A partly oily protein surface poses a chemical problem: a binder has to cover the nonpolar side chains while leaving nearby polar groups either a partner or access to water. The site here, on lipid-A-disaccharide synthase from Bacillota, mixes both kinds of chemistry across helix, strand and loop.

The target sequence is: MKKVSILLVGGIRDEKAAKIIQNLKSGLSQREINADVQFVNTYKTQDLSIFEDKMDMVVTAGTAAIQTKLPVIQGLCLLYPWMGMDKLYQDIEKNIK

The starting design, a 63-residue minibinder, is: SSDGEEEEKRAIYEFVLETLEEYGVDVSEVKRELEAILGNPENDVDQAEAGAKAIYKKYKAKA

Here is the predicted structure of the unmutated complex.
Amino acid sequence: MKKVSILLVGGIRDEKAAKIIQNLKSGLSQREINADVQFVNTYKTQDLSIFEDKMDMVVTAGTAAIQTKLPVIQGLCLLYPWMGMDKLYQDIEKNIK
Amino acid sequence: SSDGEEEEKRAIYEFVLETLEEYGVDVSEVKRELEAILGNPENDVDQAEAGAKAIYKKYKAKA
């Protein structure tokens, strides 16, 4: 099983982020990916530089512009899974080393 | 809060439009329907999302 570290970034409530993290980890686990997911609330933190050496990629759950050296993956489907999740999983897979 | 609701409505709007555009849908009419739902002050975020979901499914079925 492949292992990845994902920084989930968005202006969302902590309890909603927790549900999103569990859903994301579950979906990736079905694809043989063990994800460690850390949430950053953009209302609390704007500087992501402390995460850049620790994390593999950023997944966004919002529309705010994110400045980082890490690959950035659009993850709005995490908020609206009725639009489908497959593209997100594929994008994450493409960024695994 | 009302700031979080506005951000969420904006995210729904942009995400539905961008996704339908990727399917090749002409989004001019979708914008009007979404703005009517998301701009209605009587709709809370859950009602706005339900309306956006219905609009998405309607136009996706045409693609």

All structures and binding effects here are computed, not measured. Each variant is compared with the baseline, the best design so far, and its swaps carry forward only if it becomes the new baseline.

Are the swaps E7D, F15A and E49Q harmful or helpful to the complex? Neither; the prediction is roughly neutral. Binder positions 7 and 15 lie on helix 1, and 49 on helix 3. The starting design has no reliable placement on the target, and neither does this variant, so there are no contacts to compare.

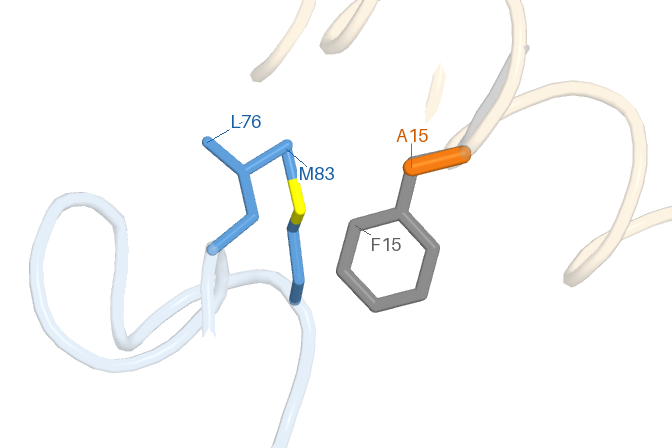
F15A near target L76 and M83, with the old binder laid onto the new pose; close-ups show old side chains in gray, new ones in orange and target residues in blue. Throughout, dashed lines are the polar contacts of just the one model drawn; a bond that most other predictions lack is treated as absent in the text.

Is the combination of F15A, E18I and E22S, all on helix 1, a gain, a loss or neutral? A large predicted gain, and it becomes the baseline. The binder now takes a definite position, with A15 against target L76 and Y80, and I18 against target T63 and L76. Binder S22 makes no lasting contact.

Trading a charged glutamate for isoleucine plausibly suits the target's leucine, while a small alanine may let the helix approach closely. F15A was not enough in its earlier company, however, and no single swap can take the credit.

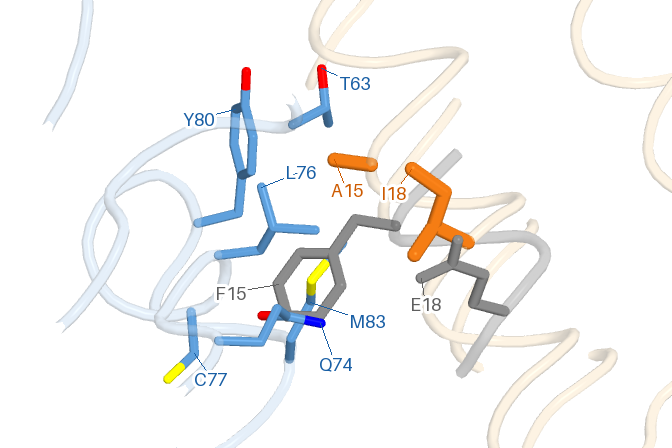
F15A and E18I among target T63, Q74, L76, Y80 and M83.

What happens to binding if we go with Y56M? It is predicted to get much weaker. On helix 3, binder Y56 rests against target W82 and M83 and hydrogen-bonds to the M83 backbone. With methionine there, the binder can no longer be placed reliably. Methionine is nonpolar but has neither a flat ring nor a hydroxyl, so oiliness alone seems insufficient.

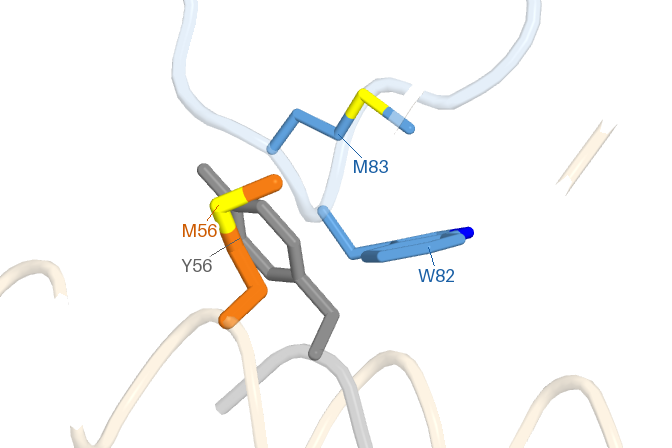
Y56M beside target W82 and M83.

What does E49L do to binding? It leaves predicted binding about the same, and the baseline stays. Binder E49 lies against target Y80 and W82 and hydrogen-bonds to W82. Leucine keeps only the W82 packing, while binder K60 gains a hydrogen bond to the backbone of target M83, which may offset the loss.

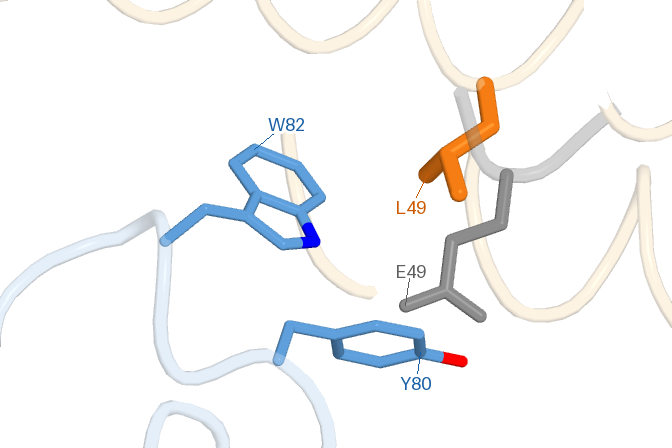
E49L beside target Y80 and W82.

Do V16M and T19I, on helix 1, harm or help the complex? They harm it in the prediction. Binder V16 touches target W82, whereas M16 meets target M83 instead. Position 19 extends its reach from target M83 to L76 and C77 as well, and binder I18 picks up target Q74. Losing the tryptophan contact may matter, but the contacts do not clearly explain the decline.

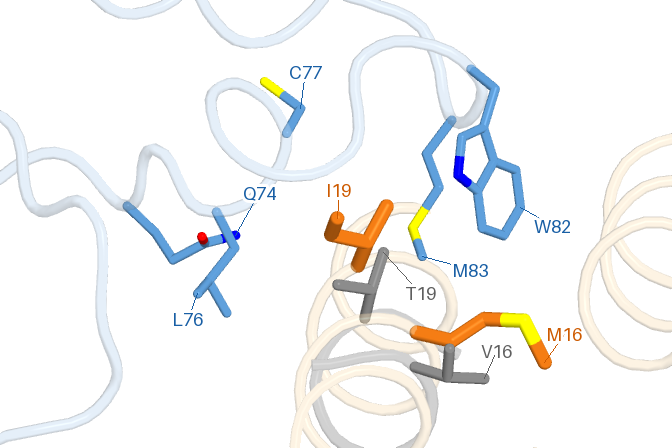
V16M and T19I among target Q74, L76, C77, W82 and M83.

Would you label K53W a gain, a loss or neutral? A large predicted loss. Binder K53, on helix 3, lies against target W82, as the long hydrocarbon stem of a lysine allows. With tryptophan, the binder has no dependable placement. Perhaps the rigid double ring cannot fit where a flexible chain does.

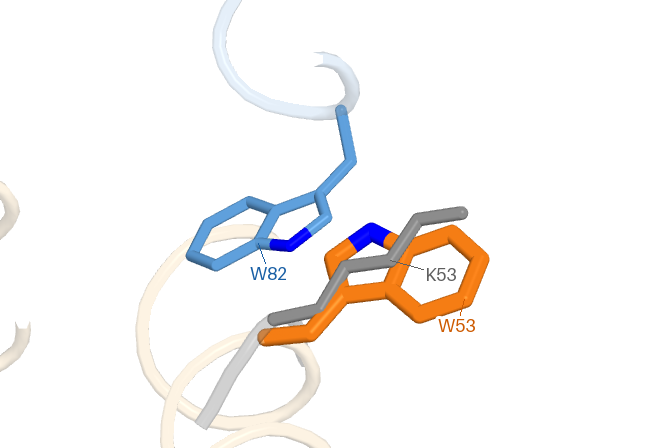
K53W beside target W82.

What happens with E8W, A52I and K57V together? Very little; predicted binding is roughly unchanged, and none is kept. Binder E8 only grazes target Y80, and binder A52 and K57 only graze target W82. Afterward I52 still grazes, while W8 and V57 have no steady partner. Binder K60 gains a bond to the target M83 backbone, but binder V16 and E49 lose their packing on W82. Nonpolar swaps at these margins seem to buy little.

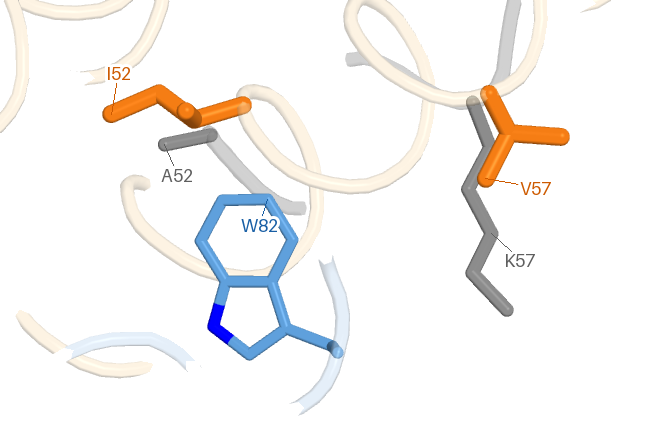
A52I and K57V near target W82.

How does Y56V affect binding? It severely impairs predicted binding. The tyrosine's packing on target W82 and M83 and its backbone hydrogen bond give way to a complex with no settled arrangement. Short, branched valine fares like flexible methionine, which suggests that the position needs the ring, the hydroxyl or both.

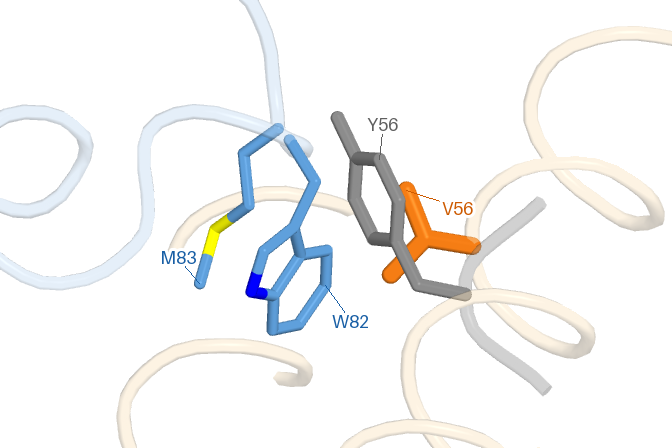
Y56V beside target W82 and M83.

Is A11E harmful or helpful? Helpful, by the prediction, and it joins the baseline. On helix 1, alanine hardly reaches target Y80, whereas the longer glutamate hydrogen-bonds to it. Further along, binder E14 gains packing on target T63, while binder I18 packs against target Q74 and binder T19 hydrogen-bonds to it. One polar anchor may help seat the whole helix.

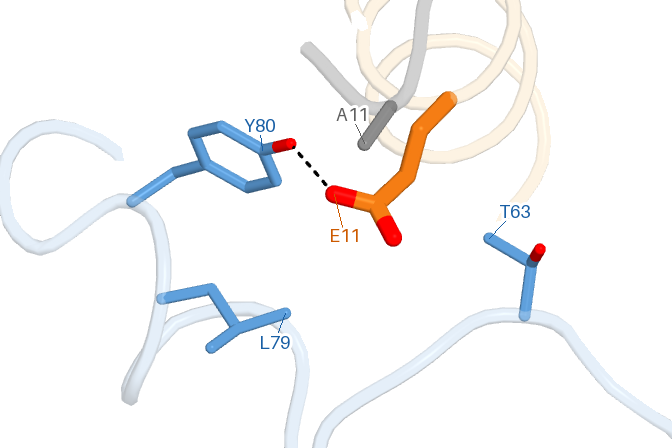
A11E near target T63, L79 and Y80.

Does A15V with K57W count as a gain, a loss or neutral? A large computed loss. Binder V15 keeps alanine's contacts with target L76 and Y80 and adds M83, and W57 turns a glancing contact into a hydrogen bond to the target W82 backbone. Yet binder E14, V16 and I18 lose their packing on target T63, W82 and Q74, respectively. Valine may wedge helix 1 away, though K57W could share the blame.

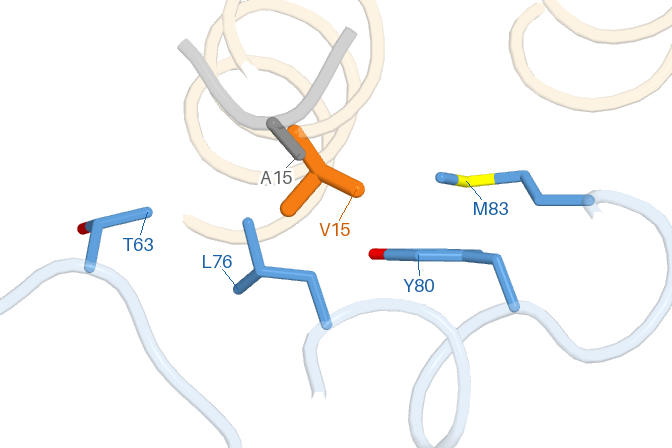
A15V among target T63, L76, Y80 and M83.

What happens if we make A52L and K60N on helix 3? Predicted binding gets weaker. These positions give up their faint contacts with target W82 and M83. Binder I12 gains packing on W82, but binder E11 loses its bond to target Y80, and binder E14 and I18 lose packing on target T63 and Q74. Changes on one helix can apparently disturb the other.

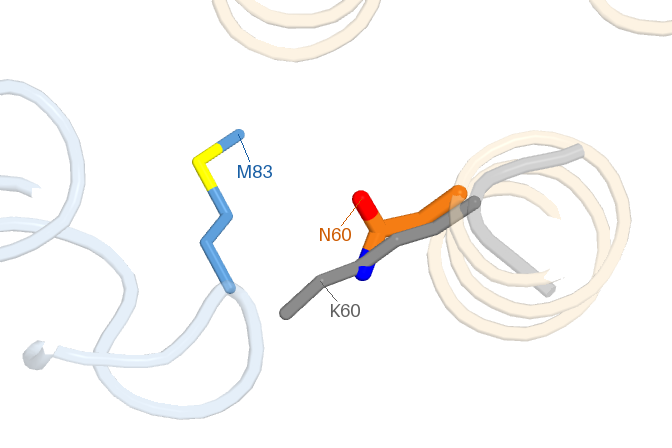
K60N near target M83.

What does E11V do to the complex? It impairs modelled binding. Valine packs against target Y80 but cannot replace glutamate's hydrogen bond. Binder I18 and T19 lose their hold on target Q74, and binder Y23 leaves target K87, although binder E7 gains a bond to target Y43. Position 11 seems better served by polar reach than by nonpolar contact.

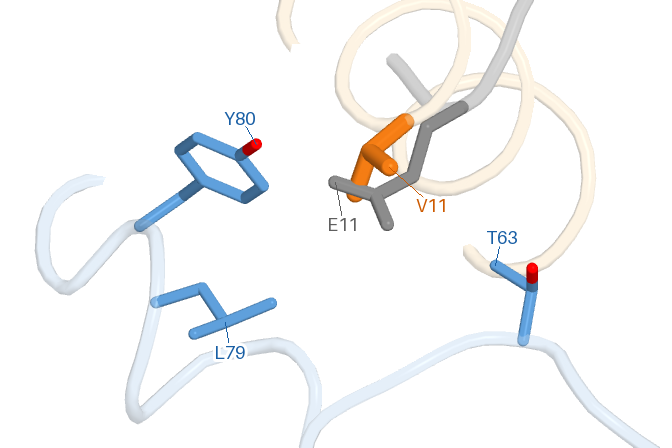
E11V near target T63, L79 and Y80.

Are E14R, K53V and K60A harmful or helpful together? Harmful, as computed. On helix 1, binder E14 packs against and hydrogen-bonds to target T63, which R14 here merely brushes. Binder V53 retains packing on target W82, A60 drops a faint contact with target M83, and binder E11 loses its bond to target Y80. The lost hydrogen bonds may account for the decline, but it cannot be assigned to one swap.

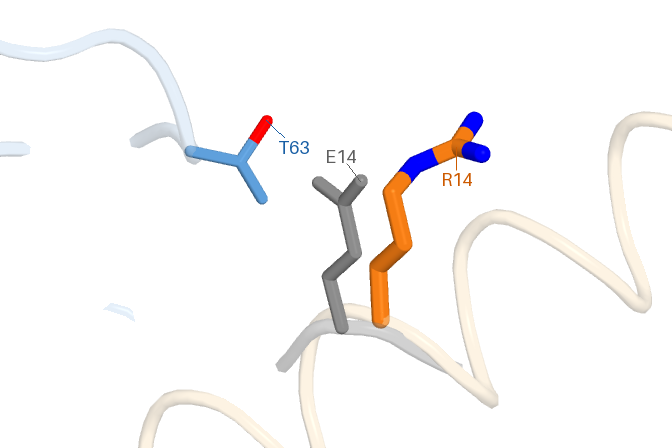
E14R beside target T63.

How would you label E14R with T19S: gain, loss or neutral? A predicted gain, and both swaps enter the baseline. This time binder R14 keeps the packing and hydrogen bond with target T63. Binder S19 still rests on target M83 but lacks threonine's bond to target Q74. Binder E11 switches from target Y80 to T63, packing there and bonding to both side chain and backbone, while binder Y56 loses its bond to the M83 backbone.

Gathering polar contacts around T63 may explain the gain. Since E14R appears in both a worse and a better variant, its companions evidently matter.

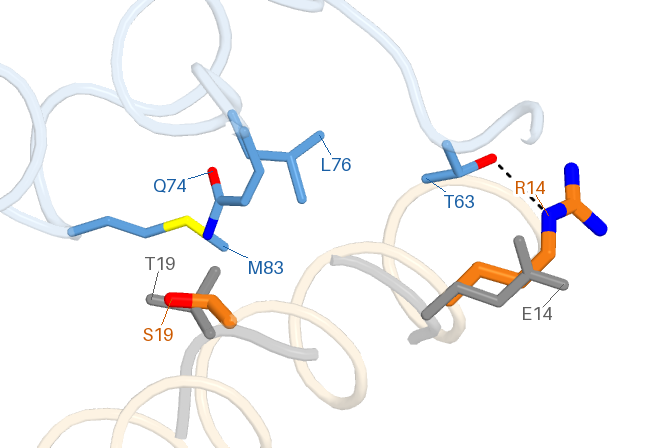
E14R and T19S among target T63, Q74, L76 and M83.

What happens to binding with Y56W? Nothing much in the prediction, so tyrosine stays. Tryptophan covers the same target W82 and M83, although binder V16 loses its W82 contact and binder K60 its bond to the M83 backbone. Set beside methionine and valine, this suggests that an aromatic ring matters more at position 56 than the hydroxyl does.

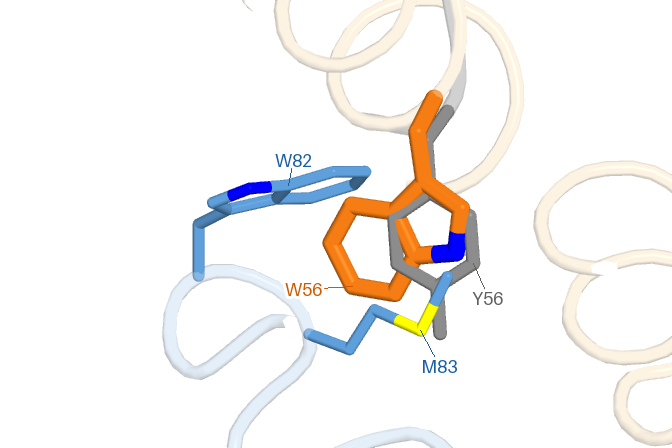
Y56W beside target W82 and M83.

What do I12V, A15L and E49D do to binding? They greatly impair it in the model, leaving no trustworthy placement. In the baseline, binder I12 touches target Y80, A15 sits against target L76 and Y80, and E49 packs against and bonds to target W82. Leucine may crowd position 15, echoing the valine variant, but the shorter side chains at 12 and 49 could also fall short of their partners.

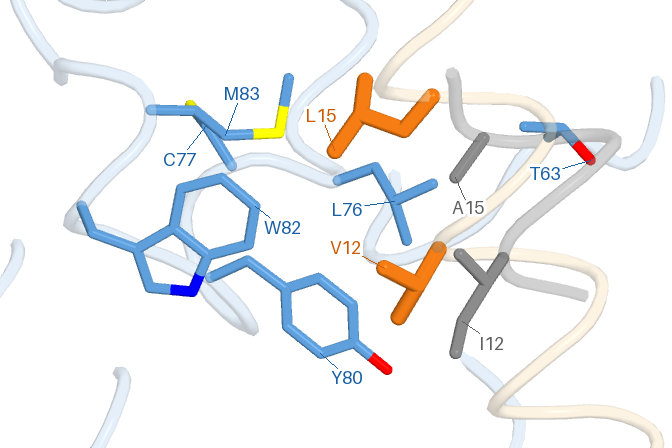
I12V and A15L among target L76, Y80, W82 and M83.

Is D46K harmful or helpful? Neither; it is predicted to be roughly neutral and is not kept. This helix 3 position makes no steady target contact as either aspartate or lysine, which probably explains why even reversing its charge matters so little.

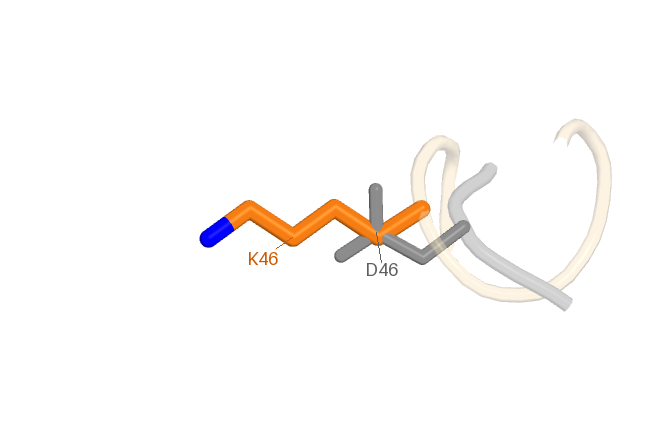
D46K, with no target residue close enough to draw.

Is E11D with R14T a gain, a loss or neutral? A large predicted loss, and the binder shifts on the target. Binder D11 keeps a hydrogen bond to target T63 but loses the one to its backbone, and packs on target L76 and L79 instead. Binder T14 touches T63 and L76 without arginine's hydrogen bond.

Binder E7 now bonds to target Y43, and binder E8 gains a salt bridge with target K16 and a backbone hydrogen bond to target Y80. However, binder I18 leaves T63 and L76, and binder S19 leaves target M83. The shorter side chains may draw helix 1 out of its nonpolar seat.

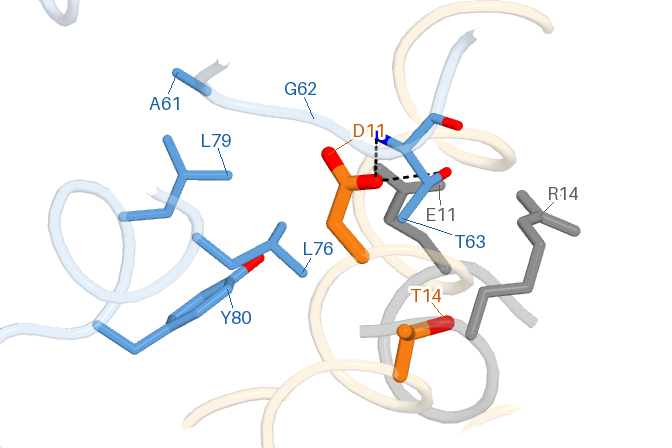
E11D and R14T among target G62, T63, L76, L79 and Y80.

The best design overall carries A11E, E14R, F15A, E18I, T19S and E22S. It has a confidently modelled interface and is predicted to bind far better than the start.

Its sequence is: SSDGEEEEKREIYRAVLISLESYGVDVSEVKRELEAILGNPENDVDQAEAGAKAIYKKYKAKA

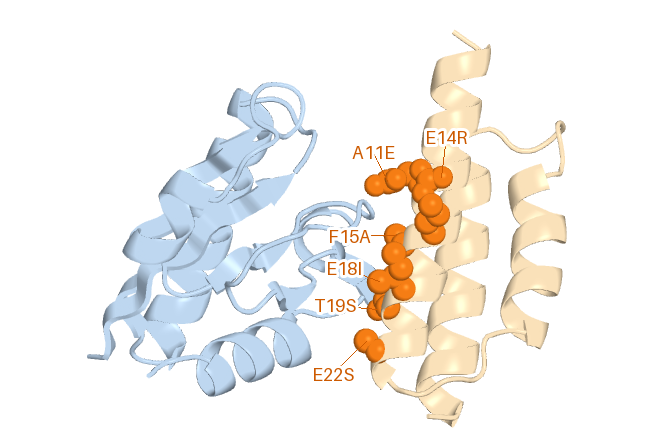
The whole final complex, with the target pale blue, the binder pale orange and side chains that differ from the start as orange spheres.

What, then, does this target want from a binder? The predictions favor two helices that together cover target L76, Y80, W82 and M83. On binder helix 1, that means a small alanine at 15 and nonpolar side chains at 12, 16 and 18, with S19 against target M83 and Y23 against target K87. Long polar side chains at binder 11 and 14 supply hydrogen bonds to target T63. Of these preferences, only glutamate at 11 is supported by single swaps.

On binder helix 3, the predictions favor an aromatic ring at 56 and a side chain less bulky than tryptophan, such as lysine, at 53. Binder E49 bonds to target W82, though leucine does about as well, and binder K60 reaches the backbone of target M83.

They argue against removing the ring at 56 or putting tryptophan at 53 and, less certainly, against enlarging 15 or shortening 11 and 14 together. A new contact is a poor bargain in these models when it costs helix 1 its close fit.